# Recognition of an Hpt domain by a series of nanobody variants

The target was an Hpt domain-containing protein from Treponema sp., possibly a single domain of the full protein. Its binding site was largely helical, with nonpolar side chains lying among acidic, basic and neutral polar ones.

Target sequence: MSYYKKAEWIRPSFNSKFTGNENMETFNRTLALEMVGDEAELLQELERSFVYDKIFDIKTLENLEATDKLEAAAYVHSFKGAARQIAAEKAAFSGQKLEDVLRGKAQGDLKELNSEFSSMLSEAIEIIRKDIE

Starting nanobody (VHH): EVQLVESGGRLVRTGGSLRLSCAASGRTLNDFGVGWFRQAPGKEREVVAAIVEGFGLIWHADFVKGRFTISRDNAKNTVYLQMNSLKPEDTAVYYCAAWQLNLARTKILAYWGQGTQVTVSS

A model of the two together, with the target as the first chain:
């Protein structure tokens, strides 16, 4: 018997080229549920944590950027990671762009990227809060 | 690439304990959700416990709360499942999994181990 389907949903990506894509969602609930093995209670715990426990503060980020860009990058990384794990795809993408700039891997306007990331997180929170209720 | 190898599954009596291990190689699991799933014959795979990075969340399914504990040792790149007060209903193949959203493809990238058999006798 063949157990070829080790990565059932996607093959390991050999296309490392990142493609921005109009199909990104503010909250991809179907994918989020799949990521947790269709366990709705786990998804609900993640949703509650994202909305109520994990509070992004743009002023905190701005202060870190002024004093220690690697700490700023770690701050962004934490929120980007949460966004990835709940399939808040737009926020995760925006967070990745911002983190890359903070780590010196790309060029970009921090003020614009901070605002974009904050906005994408806020939009995800609003949609996800409705899913909780 | 990530490879996951489970170990520790064996035959035990009801009320017994086991510790399952999942050793990861290839990459660290820093940016992955990690967890244990199980599948009994004729049943669908179900999540048992998870550690979800980015959230700091450690989660256990209700049917194992108080009995099983998931943990991680980052230095060893290993995930554990401590299983106490085992019941015959816990008999299953236990799988370790690591997953993340692949932004390039907008799809789940998931890695699974081969599984380790846990059998709980009366």
């Amino acid at each position: 018997m063949s157990y070829y389907k080790k990565a059932e949903w996607i093959r390991p990506s050999f296309n490392s080229k990142f493609t921005g894509n109009e199909n990104m969602e503010t909250f991809n609930r179907t994918l989020a549920l799949e990521m947790v093995g269709d366990e709705a209670e786990l998804l609900q715990e993640l949703e509650r944590s994202f909305v109520y426990d994990k509070i992004f503060d743009i002023k905190t980020l701005e202060n870190l950027e002024a004093t220690d860009k690697l700490e700023a990058a770690a701050y962004v990384h934490s929120f980007k990671g949460a966004a990835r794990q709940i399939a808040a795809e737009k926020a995760a993408f925006s967070g990745q762009k911002l983190e890359d700039v903070l780590r010196g891997k790309a060029q970009g306007d921090l003020k614009e990227l901070n605002s974009e990331f904050s906005s994408m997180l806020s939009e995800a929170i609003e949609i996800i809060r409705k899913d909780i209720e | 690439e990530v490879q996951l190898v489970e170990s520790g599954g064996r035959l035990v009596r009801t009320g017994g304990s086991l510790r399952l291990s999942c050793a990861a190689s290839g990459r660290t699991l820093n940016d992955f959700g990690v967890g244990w799933f199980r599948q009994a014959p004729g049943k669908e795979r179900e999540v048992v416990a998870a550690i979800v990075e980015g959230f700091g969340l450690i989660w256990h399914a209700d049917f194992v709360k108080g009995r099983f504990t998931i943990s991680r040792d980052n230095a060893k790149n290993t995930v554990y499942l401590q299983m106490n007060s085992l019941k015959p209903e816990d008999t299953a193949v236990y799988y370790c999994a690591a997953w993340q959203l692949n932004l390039a493809r907008t799809k789940i990238l998931a890695y699974w181990g081969q599984g380790t058999q846990v059998t709980v006798s009366s």

All structures and changes in binding came from computation, not experiment. Residues are numbered sequentially along each chain, without an antibody scheme.

In the starting complex, the binder's CDR2 lay against target Leu42, Leu46, Phe50 and their neighbours, while CDR3 reached target Leu31, Met35, Arg84 and Ala92. Both loops met target Gln85. Each design was made from, and compared with, the best one up to that point, called the template.

## 1. Combined mutations in CDR2 and CDR3

The design p.Phe55Leu + p.Gln100Met + p.Leu103Ile + p.Ile108Pro was a better predicted binder and became the template. Binder Leu55 kept the phenylalanine's contacts with target Leu46, Ser49, Phe50, Ala82 and Gln85, but not Ile86. Met100 packed against target Arg84, to which glutamine had hydrogen-bonded. Ile103 extended its position's reach from target Ala92 to Lys80, Arg84 and Phe93, while Pro108 retained target Leu31 and Met35 but lost Glu34. The binder shifted, and its Leu101 gained a backbone-to-backbone hydrogen bond with target Arg84. No single mutation could be credited.

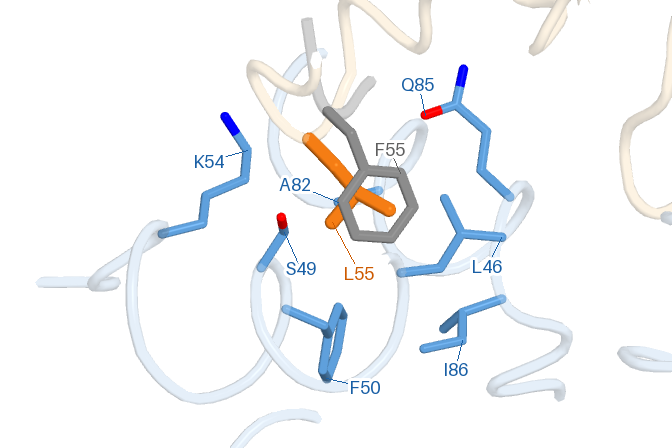
The p.Phe55Leu site, with the old side chain in gray, the new one in orange and target residues, including Leu46, Phe50 and Ile86, in blue. The close-ups each come from a single predicted structure, whose polar contacts are dashed; the text goes by what most predictions agree on, which may be fewer bonds.

## 2. Glycine at CDR2 position 55

With p.Leu55Gly, predicted binding was greatly reduced. Leucine had rested among target Leu46, Phe50 and Ala82, and without it the binder could not be placed reliably. Glycine probably left this nonpolar patch uncovered and made the loop more flexible.

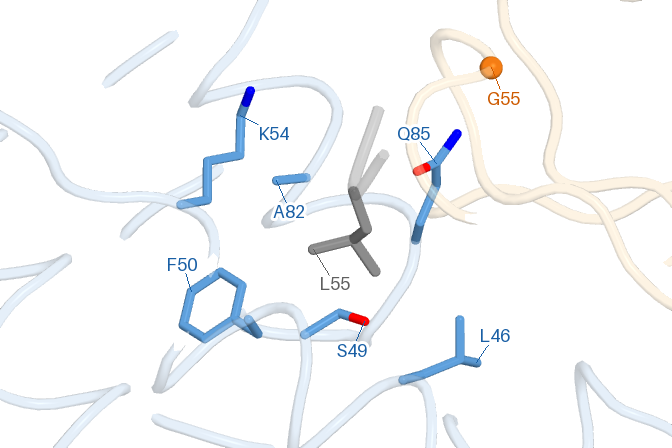
The p.Leu55Gly variant laid onto the template's pose, beside target Leu46, Phe50 and Ala82.

## 3. Tryptophan at CDR2 position 52

The mutation p.Val52Trp gave a poorer predicted binder. Tryptophan kept valine's contacts with target Leu46 and Gln85 and added Leu42. However, the binder moved: its Asp31 lost a backbone hydrogen bond to target Gln85, and its Leu55 and Thr106 left target Ser49 and Met24, respectively. The large ring seemed to fit only by disturbing other contacts.

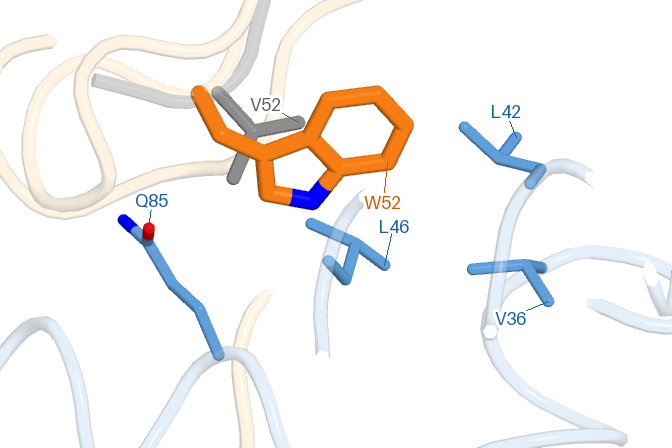
The p.Val52Trp site near target Leu42, Leu46 and Gln85, with the old binder laid onto the new pose.

## 4. Valine at CDR1 position 32

Predicted binding was reduced by p.Phe32Val. Both side chains merely grazed target Gln85, so direct contacts did not explain the result. As the pose changed, binder Met100 parted from target Arg84 and binder Pro108 from target Met35, suggesting that the phenylalanine had helped support CDR3.

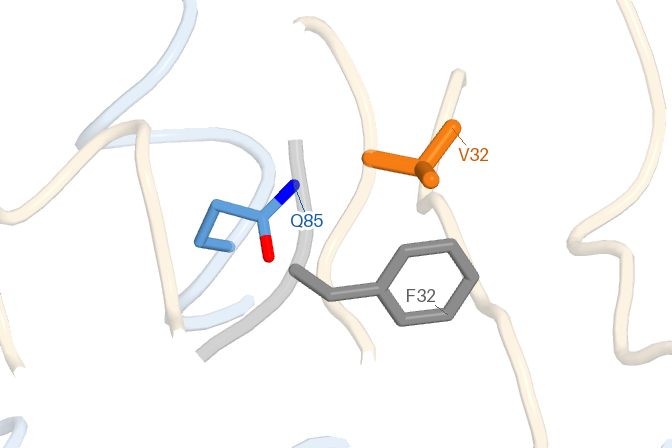
The p.Phe32Val site beside target Gln85.

## 5. Tryptophan at CDR3 position 107

After p.Lys107Trp, predicted binding was essentially unchanged, and the template was kept. Lysine had only brushed target Leu31, whereas tryptophan lay against target Phe14 and Phe18. The accompanying shift separated binder Thr106 from target Met24 and may have offset the new aromatic packing.

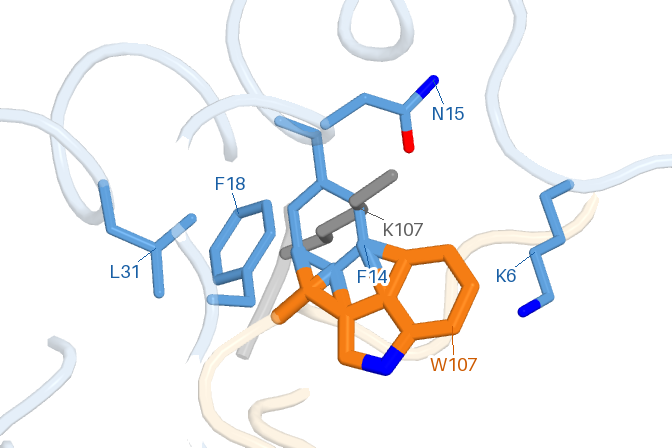
The p.Lys107Trp site with target Phe14, Phe18 and Leu31.

## 6. Arginine at CDR2 position 59

The p.Trp59Arg design was a poorer predicted binder. Tryptophan had covered target Leu42 and Glu45; arginine formed salt bridges with Glu41 and Glu45 but let go of Leu42. Elsewhere, binder Phe37 met target Val36, and binder Trp99 hydrogen-bonded to target Gln85. Charged groups must shed water to pair, so the salt bridges may have been worth less than the lost nonpolar contact.

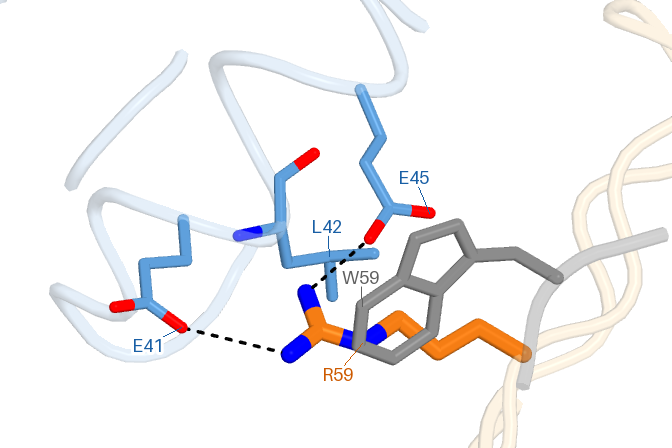
The p.Trp59Arg site facing target Glu41, Leu42 and Glu45.

## 7. Combined mutations in all three CDRs

Together, p.Phe32Asn + p.Val52Thr + p.Trp59Asn + p.Trp99Ile produced a far poorer predicted binder, with no dependable model of the complex. In the template, binder Val52, Trp59 and Trp99 had covered target Leu46, Leu42 and Met35, respectively. Smaller or more polar side chains probably eroded this hydrophobic surface, although their effects could not be separated.

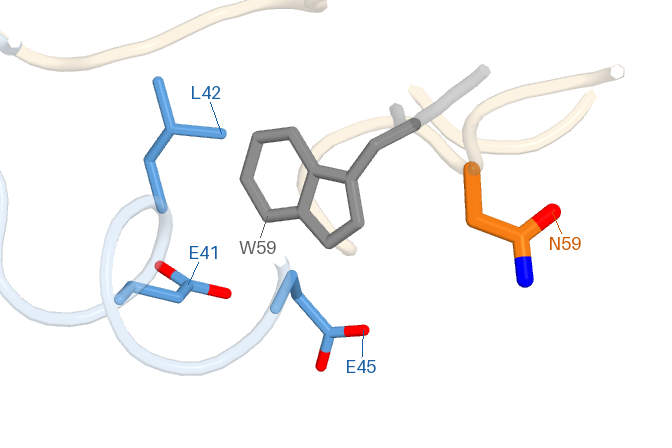
The p.Trp59Asn site near target Glu41, Leu42 and Glu45, with the variant laid onto the template's pose.

## 8. Combined mutations at positions 32, 52, 55 and 106

The combination p.Phe32Tyr + p.Val52Leu + p.Leu55Phe + p.Thr106Ser reduced predicted binding. Binder Tyr32 and Leu52 kept their predecessors' partners, and Phe55 regained target Ile86. Ser106, lacking threonine's methyl group, no longer packed against target Met24 and Glu89. Binder Trp99 and Leu101 gained contacts with target Met35, while binder Ile103 lost target Lys80. The decline could not be traced to one mutation.

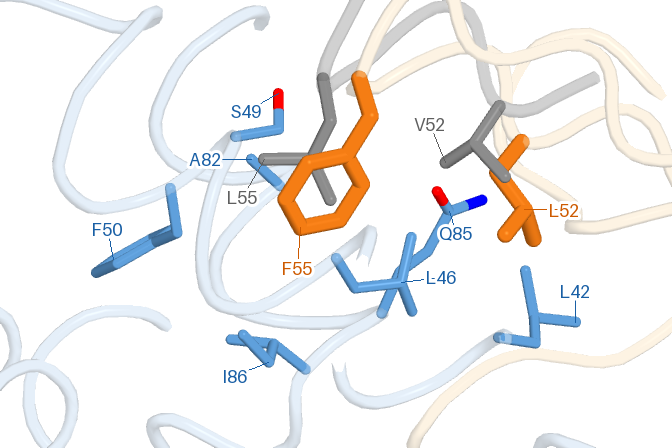
The p.Leu55Phe + p.Val52Leu sites with target Leu46, Phe50, Gln85 and Ile86.

## 9. Isoleucine at CDR2 position 50

The mutation p.Ala50Ile sharply reduced predicted binding. Isoleucine pressed against target Leu42, which alanine had scarcely reached. The binder shifted, breaking the backbone-to-backbone hydrogen bond between its Leu101 and target Arg84 and losing contacts with target Ser49 and Met24. The branched side chain probably acted as a wedge in a space suited to a methyl group.

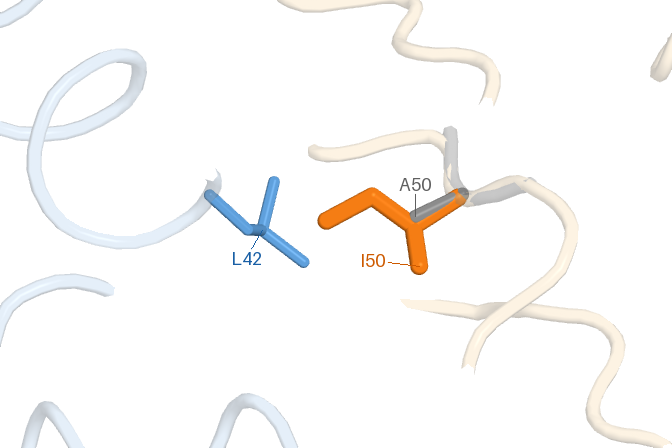
The p.Ala50Ile site beside target Leu42, with the old binder laid onto the new pose.

## 10. Tyrosine at CDR3 position 100

Introducing p.Met100Tyr made a poorer predicted binder. Both residues lay against target Arg84, but the pose changed. Although binder Trp112 gained target Trp9, binder Ile103 lost target Lys80 and Arg84, and binder Thr106 lost target Met24. A rigid ring may have adapted to the arginine less readily than flexible methionine.

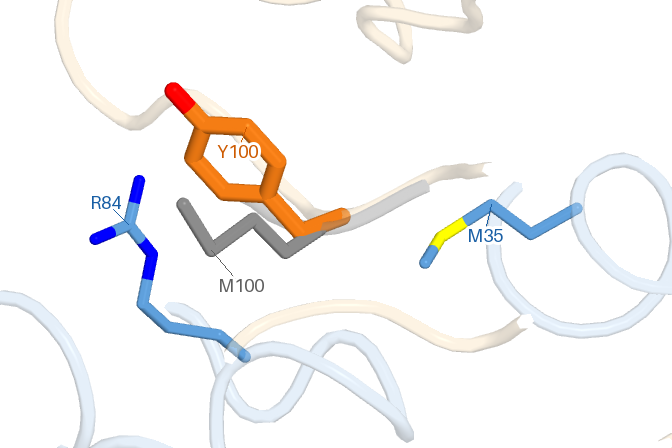
The p.Met100Tyr site near target Met35 and Arg84, with the old binder laid onto the new pose.

## 11. Leucine at CDR1 position 33

Predicted binding was reduced with p.Gly33Leu. Glycine had skimmed target Gln85, and leucine added only glancing contacts with Val36 and Leu46. The repositioned binder gained a hydrogen bond from its Phe32 backbone to target Gln85 but lost packing against target Lys80 and Met24. The extra bulk apparently disturbed the fit while burying little.

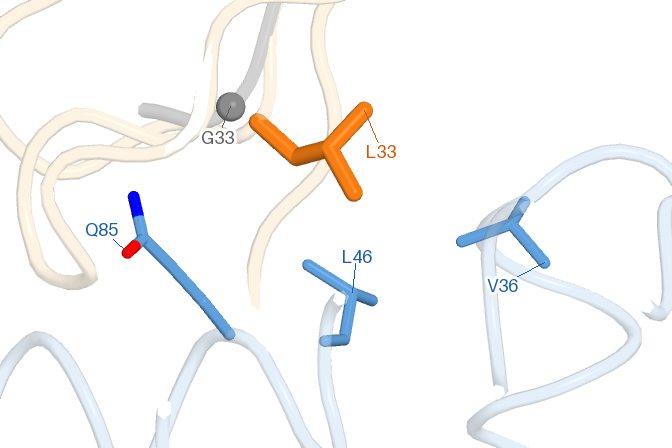
The p.Gly33Leu site near target Val36, Leu46 and Gln85, with the old binder laid onto the new pose.

## 12. Combined mutations in CDR1 and CDR2

The design p.Phe32Val + p.Gly33Ala + p.Gly54Asn + p.Leu55Asp was a much poorer predicted binder, and its position on the target was uncertain. Of the replaced residues, only Leu55 had packed closely against the target. Putting a carboxylate beside target Leu46 and Phe50 was a plausible cause, though p.Phe32Val had also been unfavorable alone.

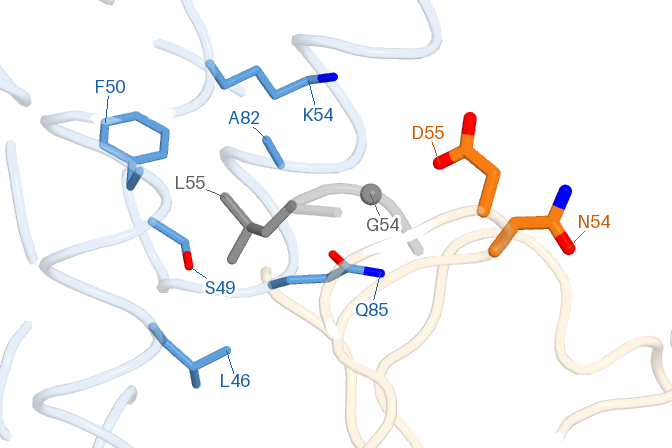
The p.Leu55Asp + p.Gly54Asn sites near target Leu46, Phe50 and Lys54, with the variant laid onto the template's pose.

## 13. Serine at CDR2 position 52

With p.Val52Ser, predicted binding was severely reduced, and no trustworthy bound arrangement emerged. Valine had sat against target Leu46 and Gln85. Serine was probably too small and polar to replace it, just as tryptophan had seemed too large.

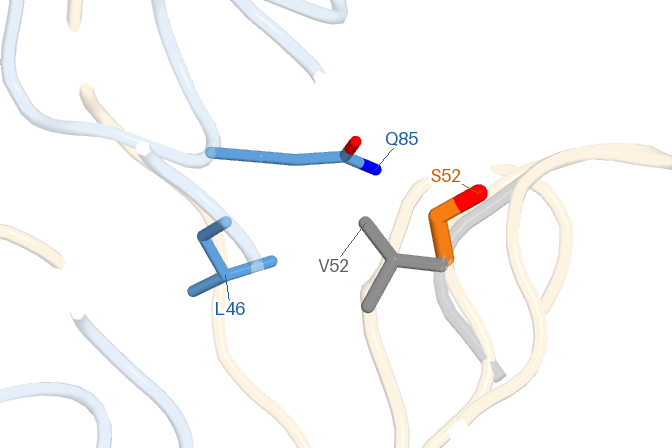
The p.Val52Ser variant laid onto the template's pose, beside target Leu46 and Gln85.

## 14. Arginine at CDR2 position 57

The mutation p.Leu57Arg yielded a far poorer predicted binder. Leucine's packing against target Glu45 and Leu46 gave way to salt bridges with Glu45 and Asp53. As at binder position 59, pairing with the target's acids apparently did not repay the loss of contact with a target leucine.

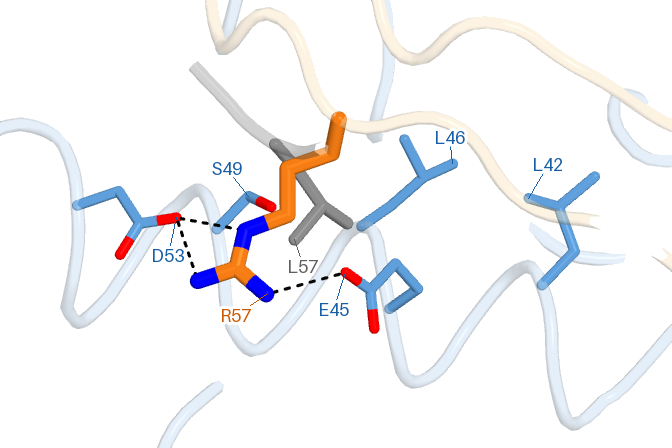
The p.Leu57Arg site with target Glu45, Leu46 and Asp53.

## 15. Alanine at CDR2 position 54

Predicted binding was improved by p.Gly54Ala, which entered the template. Glycine had only lightly touched the target; alanine packed against target Gly81 and made a backbone hydrogen bond to target Lys54. In the adjusted pose, binder Trp99 hydrogen-bonded to target Gln85 and binder Arg105 paired with target Glu89. Binder Asp31 lost its bond to Gln85, and binder Ile103 left target Lys80 and Arg84. The methyl group may have filled the space over the target's glycine while steadying the loop.

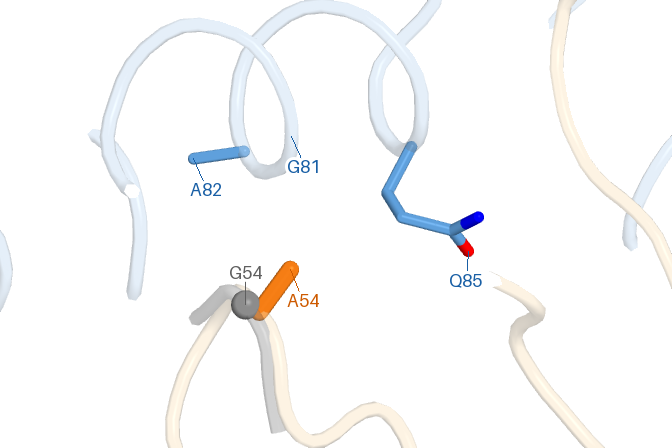
The p.Gly54Ala site with target Gly81, Ala82 and Gln85.

## 16. Aspartate at CDR2 position 55

On the new template, p.Leu55Asp greatly reduced predicted binding and left no reliably modelled complex. Leucine had packed against target Leu46, Ser49, Phe50 and Ala82, with a backbone hydrogen bond to Ser49. Burying a charge there was probably too costly, which supported the reading of design 12.

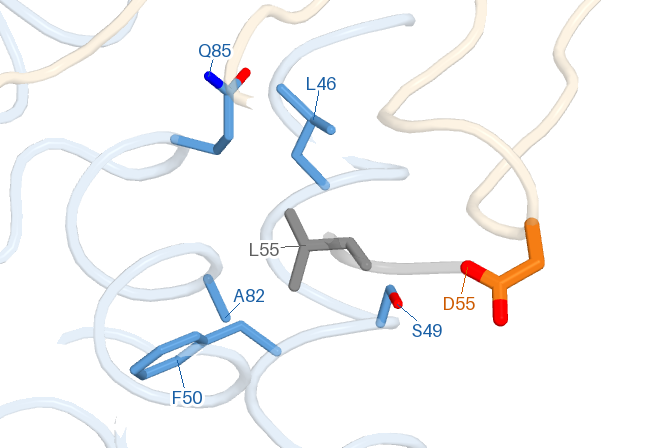
The p.Leu55Asp variant laid onto the template's pose, beside target Leu46, Ser49, Phe50 and Ala82.

## 17. Valine at CDR2 position 57

The p.Leu57Val design was a better predicted binder and became the template. Valine touched target Glu45 and Leu46 as leucine had, so local contacts offered no explanation. The shorter side chain may have let the binder settle differently: its Ile103 regained target Lys80 and Arg84, and its Pro108 replaced its Leu109 against target Leu31. The salt bridge between binder Arg105 and target Glu89 was lost.

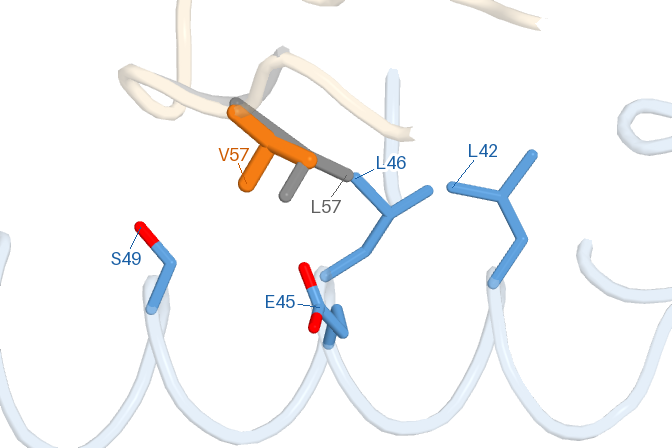
The p.Leu57Val site near target Glu45 and Leu46, with the old binder laid onto the new pose.

## 18. Combined mutations at positions 32, 55, 106 and 109

With p.Phe32Tyr + p.Leu55Phe + p.Thr106Ser + p.Leu109Glu, predicted binding was reduced. Binder Phe55 added contacts with target Gln85 and Ile86, while the other mutated residues stayed at the fringe of the interface. Binder Ala54 slid from target Gly81 to Ala82, and binder Ile103 lost target Lys80. The larger ring may have displaced the loop, but its effect was not isolated.

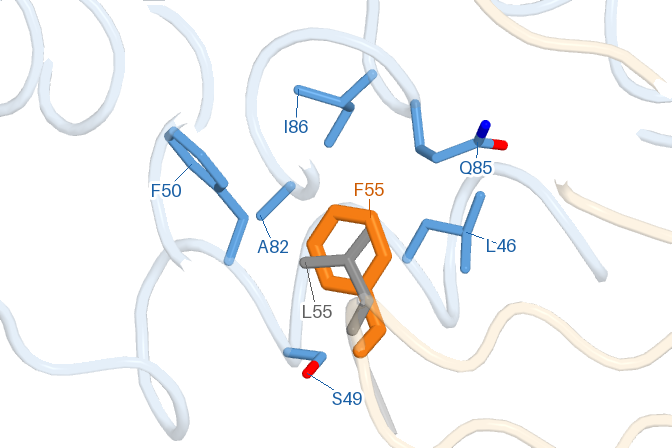
The p.Leu55Phe site with target Leu46, Phe50, Ala82, Gln85 and Ile86.

## What the target wants from a binder

Design 17 ranked highest and was a far better predicted binder than the starting nanobody. It carried p.Gly54Ala + p.Phe55Leu + p.Leu57Val + p.Gln100Met + p.Leu103Ile + p.Ile108Pro, and its interface was modelled with confidence.

Final sequence: EVQLVESGGRLVRTGGSLRLSCAASGRTLNDFGVGWFRQAPGKEREVVAAIVEALGVIWHADFVKGRFTISRDNAKNTVYLQMNSLKPEDTAVYYCAAWMLNIARTKPLAYWGQGTQVTVSS

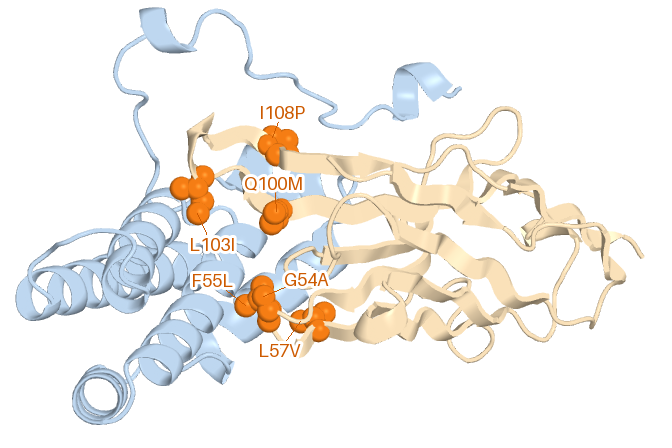
The whole final complex, with the target in pale blue, the binder in pale orange and side chains that differ from the start as orange spheres.

The predictions favored a closely fitted, nonpolar CDR2 over target Leu42, Leu46, Phe50, Gly81 and Ala82. On the binder, this meant alanine at positions 50 and 54, valine at 52 and 57, leucine at 55 and tryptophan at 59. In CDR1, they favored keeping Phe32 and Gly33, possibly for indirect support.

In the favored CDR3, Trp99 covered target Met35 and hydrogen-bonded to target Gln85, while Met100, Leu101 and Ile103 gathered around target Arg84, joining nonpolar packing to backbone hydrogen bonding. Binder Pro108 rested on target Leu31 and Met35. The individual contributions of these residues were less well established than those in CDR2.

The predictions argued against bulk at binder positions 33, 50 and 52, tyrosine at 100, serine at 52, glycine or aspartate at 55, and arginine at 57 or 59. They favored covering the target's nonpolar patches with side chains of matching size over trading that cover for salt bridges to the acids nearby.